Side-chain swaps in a minibinder against the Thoeris protein ThsB

The site on ThsB, a TIR-like domain-containing protein, posed a mixed chemical problem. Its helices displayed leucine and isoleucine among charged and polar side chains, so a binder had to cover nonpolar surface while leaving nearby charges paired or exposed to water. All structures and effects described here came from computational predictions evaluated at the interface, and none was measured.

Target sequence: MAYRNGVYVAFNGCGTTDPTDSDIKYFNLLKAWSENPNNNFRFVDSHQKTYKVLDSSTKKTLLDRLNERMATSKLLLLIVTENTINSSDIVDHEIKRAILHDELPVIVAYTDKSIVKNVTSEMKNKLPKILQNIVNDKECKILFIPFKMNAIAKAIKDFGVNQVKDKDNGIYTYKDKDSWD

Starting 92-residue minibinder: MSMSFTEALELAEKAAKEHIGDDYTIIGANKKYSDKAKELVKKMYPDYEIVFVYKAKKGNVRYYIHVLQKGDEKKIIMVRVENGKFYVKKLQ

Computed backbone of the complex, before any changes:
Amino acid sequence: MAYRNGVYVAFNGCGTTDPTDSDIKYFNLLKAWSENPNNNFRFVDSHQKTYKVLDSSTKKTLLDRLNERMATSKLLLLIVTENTINSSDIVDHEIKRAILHDELPVIVAYTDKSIVKNVTSEMKNKLPKILQNIVNDKECKILFIPFKMNAIAKAIKDFGVNQVKDKDNGIYTYKDKDSWD
Amino acid sequence: MSMSFTEALELAEKAAKEHIGDDYTIIGANKKYSDKAKELVKKMYPDYEIVFVYKAKKGNVRYYIHVLQKGDEKKIIMVRVENGKFYVKKLQ
Repeated sequence: MAYRNGVYVAFNGCGTTDPTDSDIKYFNLLKAWSENPNNNFRFVDSHQKTYKVLDSSTKKTLLDRLNERMATSKLLLLIVTENTINSSDIVDHEIKRAILHDELPVIVAYTDKSIVKNVTSEMKNKLPKILQNIVNDKECKILFIPFKMNAIAKAIKDFGVNQVKDKDNGIYTYKDKDSWD
Repeated sequence: MSMSFTEALELAEKAAKEHIGDDYTIIGANKKYSDKAKELVKKMYPDYEIVFVYKAKKGNVRYYIHVLQKGDEKKIIMVRVENGKFYVKKLQ
């Protein structure tokens, strides 16, 4: 028996370790929000659930560690920027594993939005192509939110695998939220 | 003993490339899918466990590639659905 409590955060690393050329800065912001005792924002980071450090040069070992982290996750949180459409093989594998094997719900958090009530074609076109196809065929449960602390906090509580069991596949938004500040 | 997700995905993607070609779109797997396709495969191989299902499309045609396992034995079965008709092809 495995309790799925992790939030698996996915983002485009842009083939670089330079934070100014990568969406990792938004992942780092999530961690900073969670570490600040004055914020009402906490999440179990799936990337920190493995404490062993492996010096591995093989793609198989990297994918195996990814799969281990995903197996204890309750949702996939994808940070969406202008870079996200150019997803790497690793991000595509994360999406495939989360949706095709673990049947996790997906939260997509847009860094250029303050409110999301309706999903536009522009918003969908920013997603990795594999995810666009899955969404268009209604093969996942996907919640669209802005990249805002309060929106992400609520989405993590509302949209985990155990909370969405009885929901149909399809697109979700918070239609009644006028502000996340 | 169970086949890993990565191994099953590799087998299914290889089969898809070989038998569907390069212009298909993956649309899902290991999710609820056609009960009829599942029934056809289970009837063909009742002693095998379906360990992975790869869903793809090419135009209006849908493909369900099943990876089956019984102990060390593996089978790969494709169900093609076109115009409401089901076609079953044993790939391995």

In the starting model, the binder's first helix laid F5, L9 and E13 around target K96, while binder loop residues I26 and A29 rested on target L100. Every swap was made in the binder, and each mutant was compared with the parent sequence, the best design up to that point.

1. The F5M, K31M mutant underperformed in silico and was discarded. Binder F5 had lain against target H93, K96, R97 and H101, while binder K31, in the second helix, had hydrogen-bonded to the backbone of target E139. Methionine offers neither an aromatic ring nor an amino group on its side chain. The mutant could not be placed reliably on the target, and either swap may have been responsible.

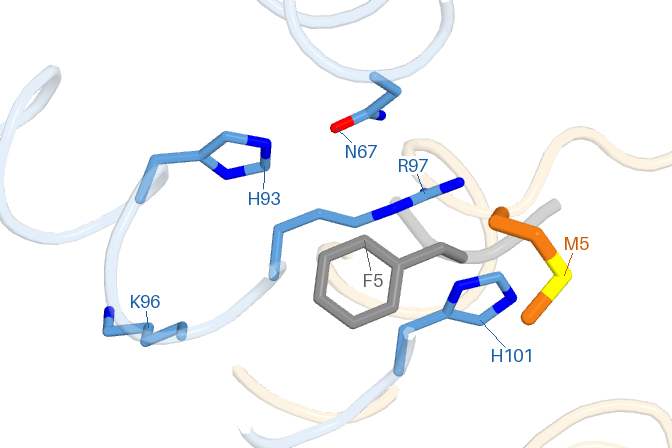
F5M near target N67, H93, K96, R97 and H101, with the old side chain gray, the new one orange and target residues blue. Here and below, any dashes link polar atoms that lie close in one sampled model; a bond that most other predictions lack is treated as absent in the text.

2. L9M was predicted to be harmful, so leucine stayed. From the first helix it had leaned on target K96, whereas methionine yielded no dependable model of the complex. A branched, less flexible side chain may fit the hydrocarbon stem of that lysine better.

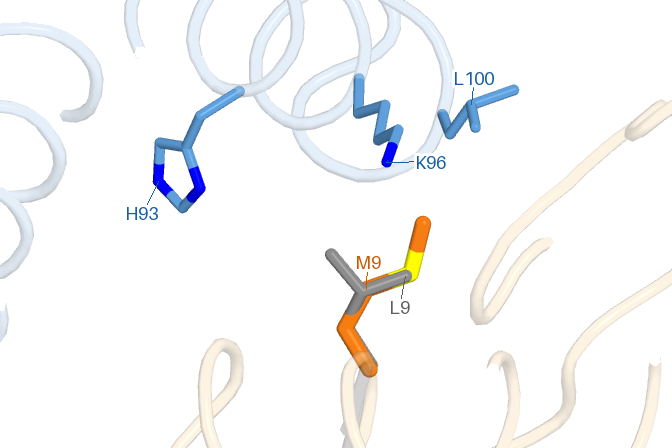
L9M beside target H93, K96 and L100.

3. A29P came out far ahead in the prediction and entered the parent sequence. The loop alanine had touched target L100; in a shifted pose, proline met target E103 and its backbone hydrogen-bonded to target N169. Binder I26 now reached target K96 and I134, and binder G28 formed a main-chain hydrogen bond with the backbone of target E139. Binder I27 lost its packing, and K57 its salt bridge, with target D137. Proline restricts backbone rotation and plausibly held the loop in a more complementary shape.

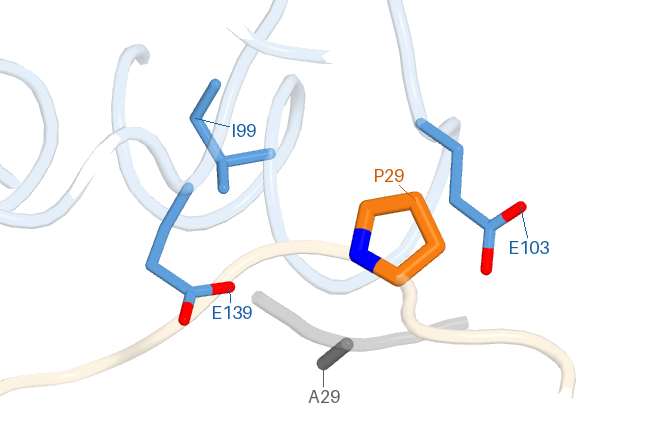
A29P near target I99, E103 and E139, with the old binder superimposed on the new pose.

4. E49K fell behind in the prediction and was not kept. Neither residue at this first-strand position made a lasting contact with the target. Although some contacts appeared elsewhere, binder I26 left target K96 and I134, and binder G28 lost its backbone pairing with target E139. Any effect of the charge reversal was apparently indirect.

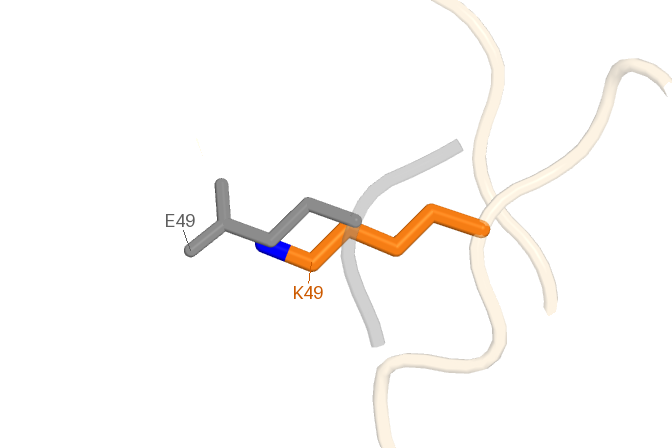
E49K, with no target residue near enough to be drawn.

5. F52V underperformed by a wide margin in silico and was dropped. Phenylalanine had extended from the first strand to target L100 and H101, but valine engaged neither, probably because it was too short. Binder I26 also lost target I134. New contacts, including a salt bridge from binder E7 to target K60, did not compensate.

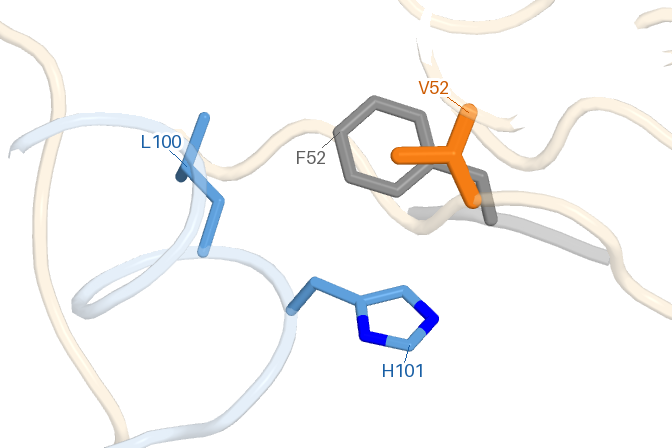
F52V beside target L100 and H101.

6. Together, S4P and K57Q were predicted to be harmful, leaving the parent sequence unchanged. Binder S4, in a loop, had grazed target D64, and proline made no persistent contact. At strand position 57, lysine and glutamine both only brushed target D137 and E139. These small differences did not explain the result, although removing a positive charge near acidic residues may have contributed.

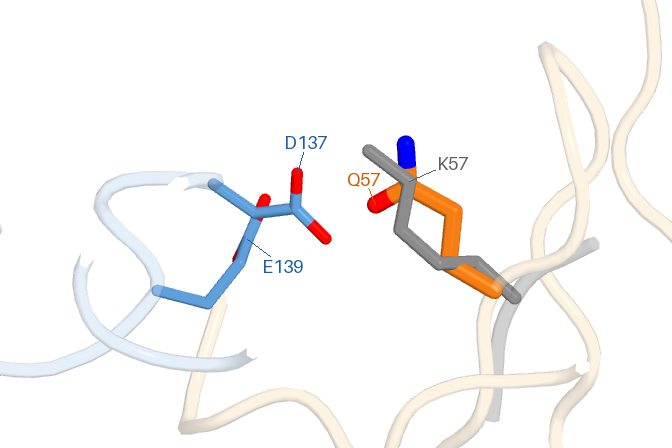
K57Q near target D137 and E139.

7. Y54I came out about level in the prediction and was not adopted. The first-strand tyrosine had rested on target L100, which isoleucine scarcely reached. Binder I26 and I27 lost some packing, and binder D35 approached the like-charged target E103. A hydrogen bond from binder N30 to target E139 and a salt bridge from binder K57 to target D137 may have offset these costs.

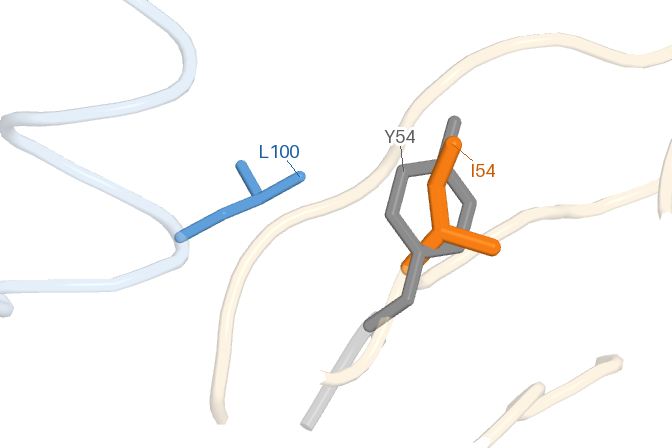
Y54I beside target L100.

8. The F5W, P29A mutant trailed far behind in silico and was rejected. Tryptophan kept target R97 and H101 but exchanged target N67 and H93 for K96 and L100. Alanine returned to target L100, giving up proline's contacts with target E103 and N169. The pose shifted, breaking the backbone pairing of binder G28 with target E139 and parting binder F52 from target L100. Undoing the helpful proline was a likely cause, but tryptophan's share was not isolated.

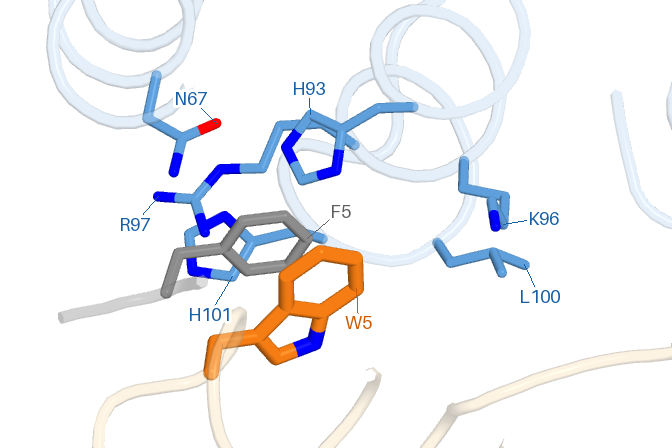
F5W among target N67, H93, K96, R97, L100 and H101.

9. M1Q with K55R outperformed the parent sequence in silico, and both were carried forward. Position 1 made no stable target contact in either form. On the first strand, arginine preserved lysine's packing against target L100 and its salt bridge with target E103, and added hydrogen bonding to the backbone of target I99 and L100. Its broad guanidinium group can serve a carboxylate and carbonyl oxygens at once, which might explain the gain, though the swaps were not tested separately.

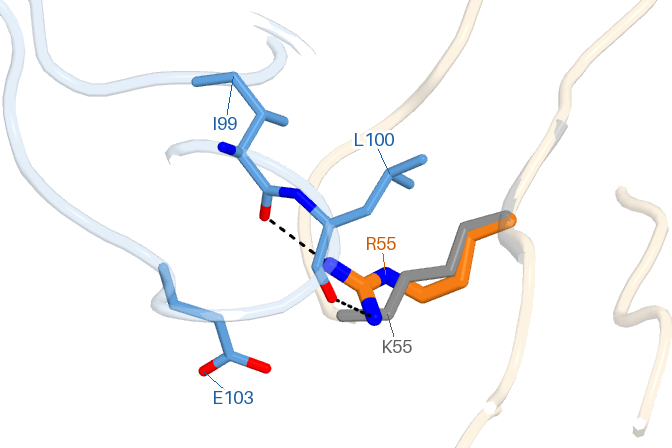
K55R near target I99, L100 and E103.

10. L9F combined with E13D was predicted to be very harmful, and neither was retained. Both original helix residues had pressed against target K96, with the glutamate also forming a salt bridge. No trustworthy pose emerged for the mutant. The bulkier ring may have crowded the lysine, or the shorter acid may have failed to reach its charge.

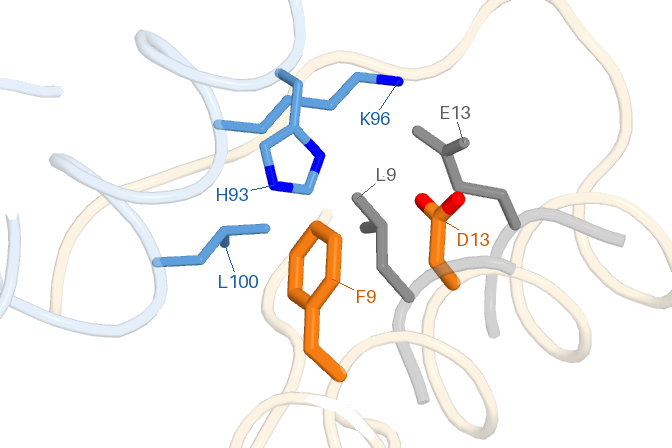
L9F and E13D near target H93, K96 and L100.

11. G28H was predicted to be harmless but offered no clear gain, so glycine remained. In the loop, histidine kept a hydrogen bond from its backbone to target E139 and touched target N169, but lost the pairing between main chains. Binder I26 gained target I99, while binder R55 lost its salt bridge with target E103. The changes appeared to cancel.

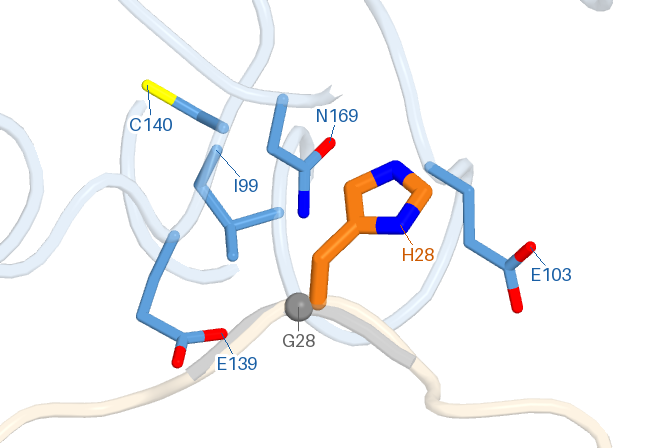
G28H among target I99, E103, E139, C140 and N169.

12. The Y54F, R55F mutant came out behind in the prediction and was set aside. Binder position 54 lost its contact with target L100. Binder F55 still covered that leucine but could supply neither arginine's hydrogen bonds to the target backbone nor its salt bridge with target E103. Binder G28 also lost its backbone pairing with target E139. Nonpolar contact alone may have been insufficient here, although either swap could have contributed.

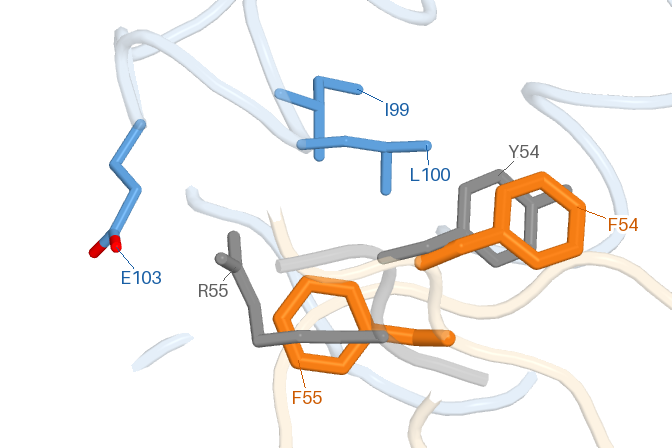
R55F and Y54F near target I99, L100 and E103.

13. E13Q with I27A underperformed severely in silico, and the parent sequence stood. Glutamine removed the helix charge that had paired with target K96, while alanine trimmed a loop side chain that had lain against target E139. The mutant's placement was too uncertain to interpret. This result and mutant 10 were consistent with a preference for glutamate at position 13, but neither isolated it.

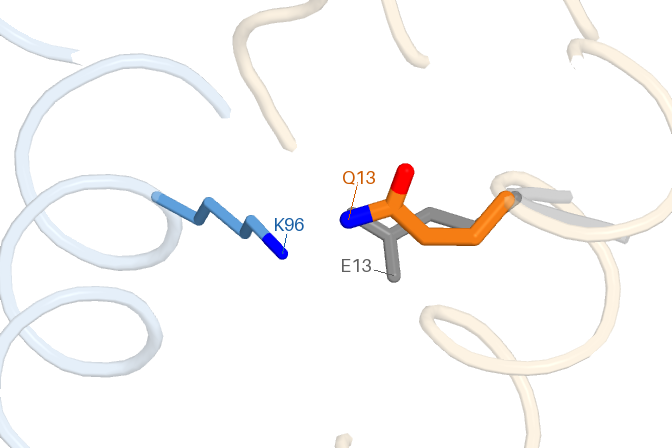
E13Q beside target K96, with the mutant superimposed on the earlier design's pose.

14. S2L and D72N were jointly predicted to be helpful and joined the parent sequence. Both lay in loops, without sustained target contact before or after. Binder I26 gained packing against target I99, but the contacts did not reveal how either swap led to the improvement.

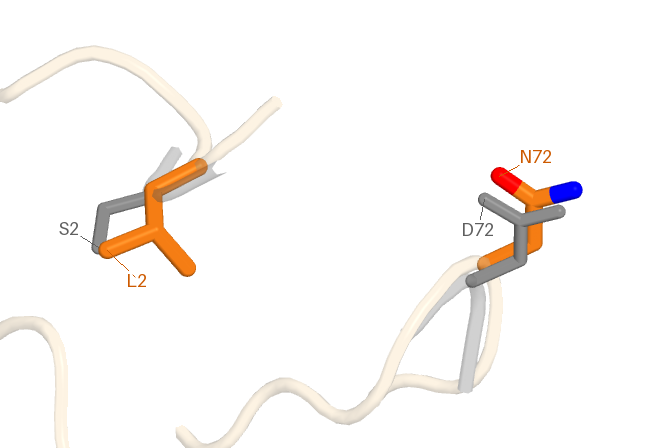
S2L and D72N, with no target residue near enough to be drawn.

15. K57E fell far behind in the prediction, so lysine was retained. In the parent sequence, this strand residue had lain against target D137 and formed a salt bridge with target E139. Glutamate instead brought a negative charge close to target D137. Binder T25 lost target I134 and D137, and binder I26 lost target K96, suggesting that repulsion also disturbed the neighboring loop.

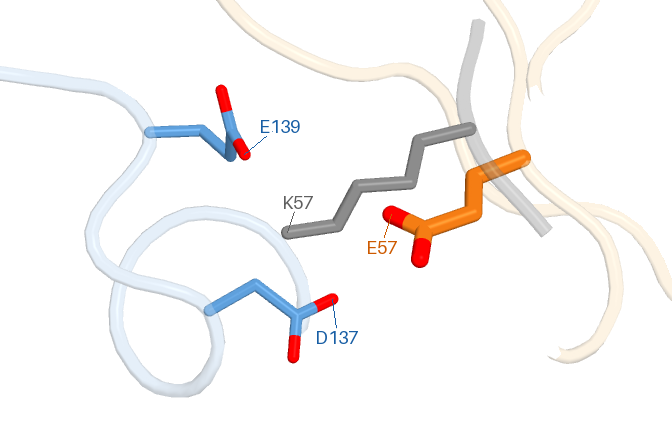
K57E near target D137 and E139.

16. The F5Y, I26M mutant strongly underperformed in silico and was not kept. Tyrosine preserved phenylalanine's contacts and added a hydrogen bond to the backbone of target R97, but adjacent binder T6 lost its packing against target L63 and H93. Methionine kept target K96, L100, I130 and I134 but missed target I99, and binder G28 lost a hydrogen bond to target E139. The added hydroxyl or the loss of isoleucine's branching may have upset a close fit.

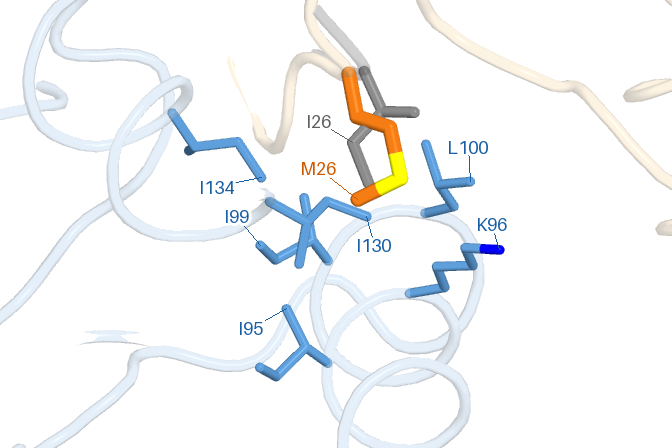
I26M among target I95, K96, I99, L100, I130 and I134.

The best design overall was mutant 14, which carried M1Q, S2L, A29P, K55R and D72N. It far outperformed the starting design in silico, and its interface was predicted with confidence.

Final sequence: QLMSFTEALELAEKAAKEHIGDDYTIIGPNKKYSDKAKELVKKMYPDYEIVFVYRAKKGNVRYYIHVLQKGNEKKIIMVRVENGKFYVKKLQ

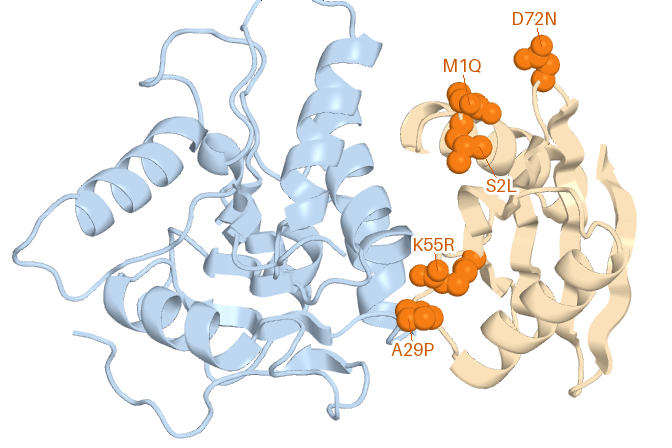
The final complex, with the target pale blue, the binder pale orange and side chains that differ from the start shown as orange spheres.

The predictions favored a binder that covered the nonpolar patch around target L100, using branched I26 and aromatic F52, with more latitude at binder position 54. On the first helix, they favored F5 against target H93, R97 and H101, and L9 and E13 against target K96. The preferences at binder positions 5, 13 and 26 rested on paired swaps only. In the loop, proline at position 29 gave the clearest gain, accompanied by backbone pairing between binder G28 and target E139.

At the acidic rim, the models favored positive side chains: binder R55 between target E103 and the nearby backbone, and binder K57 and R62 toward target E139. Changes to avoid, by these predictions, were an acid at binder position 57, a small side chain at 52, methionine at 9 and lysine at 49. More tentatively, they disfavored replacing phenylalanine at 5, shortening or neutralizing the acid at 13, and placing a purely nonpolar residue at 55.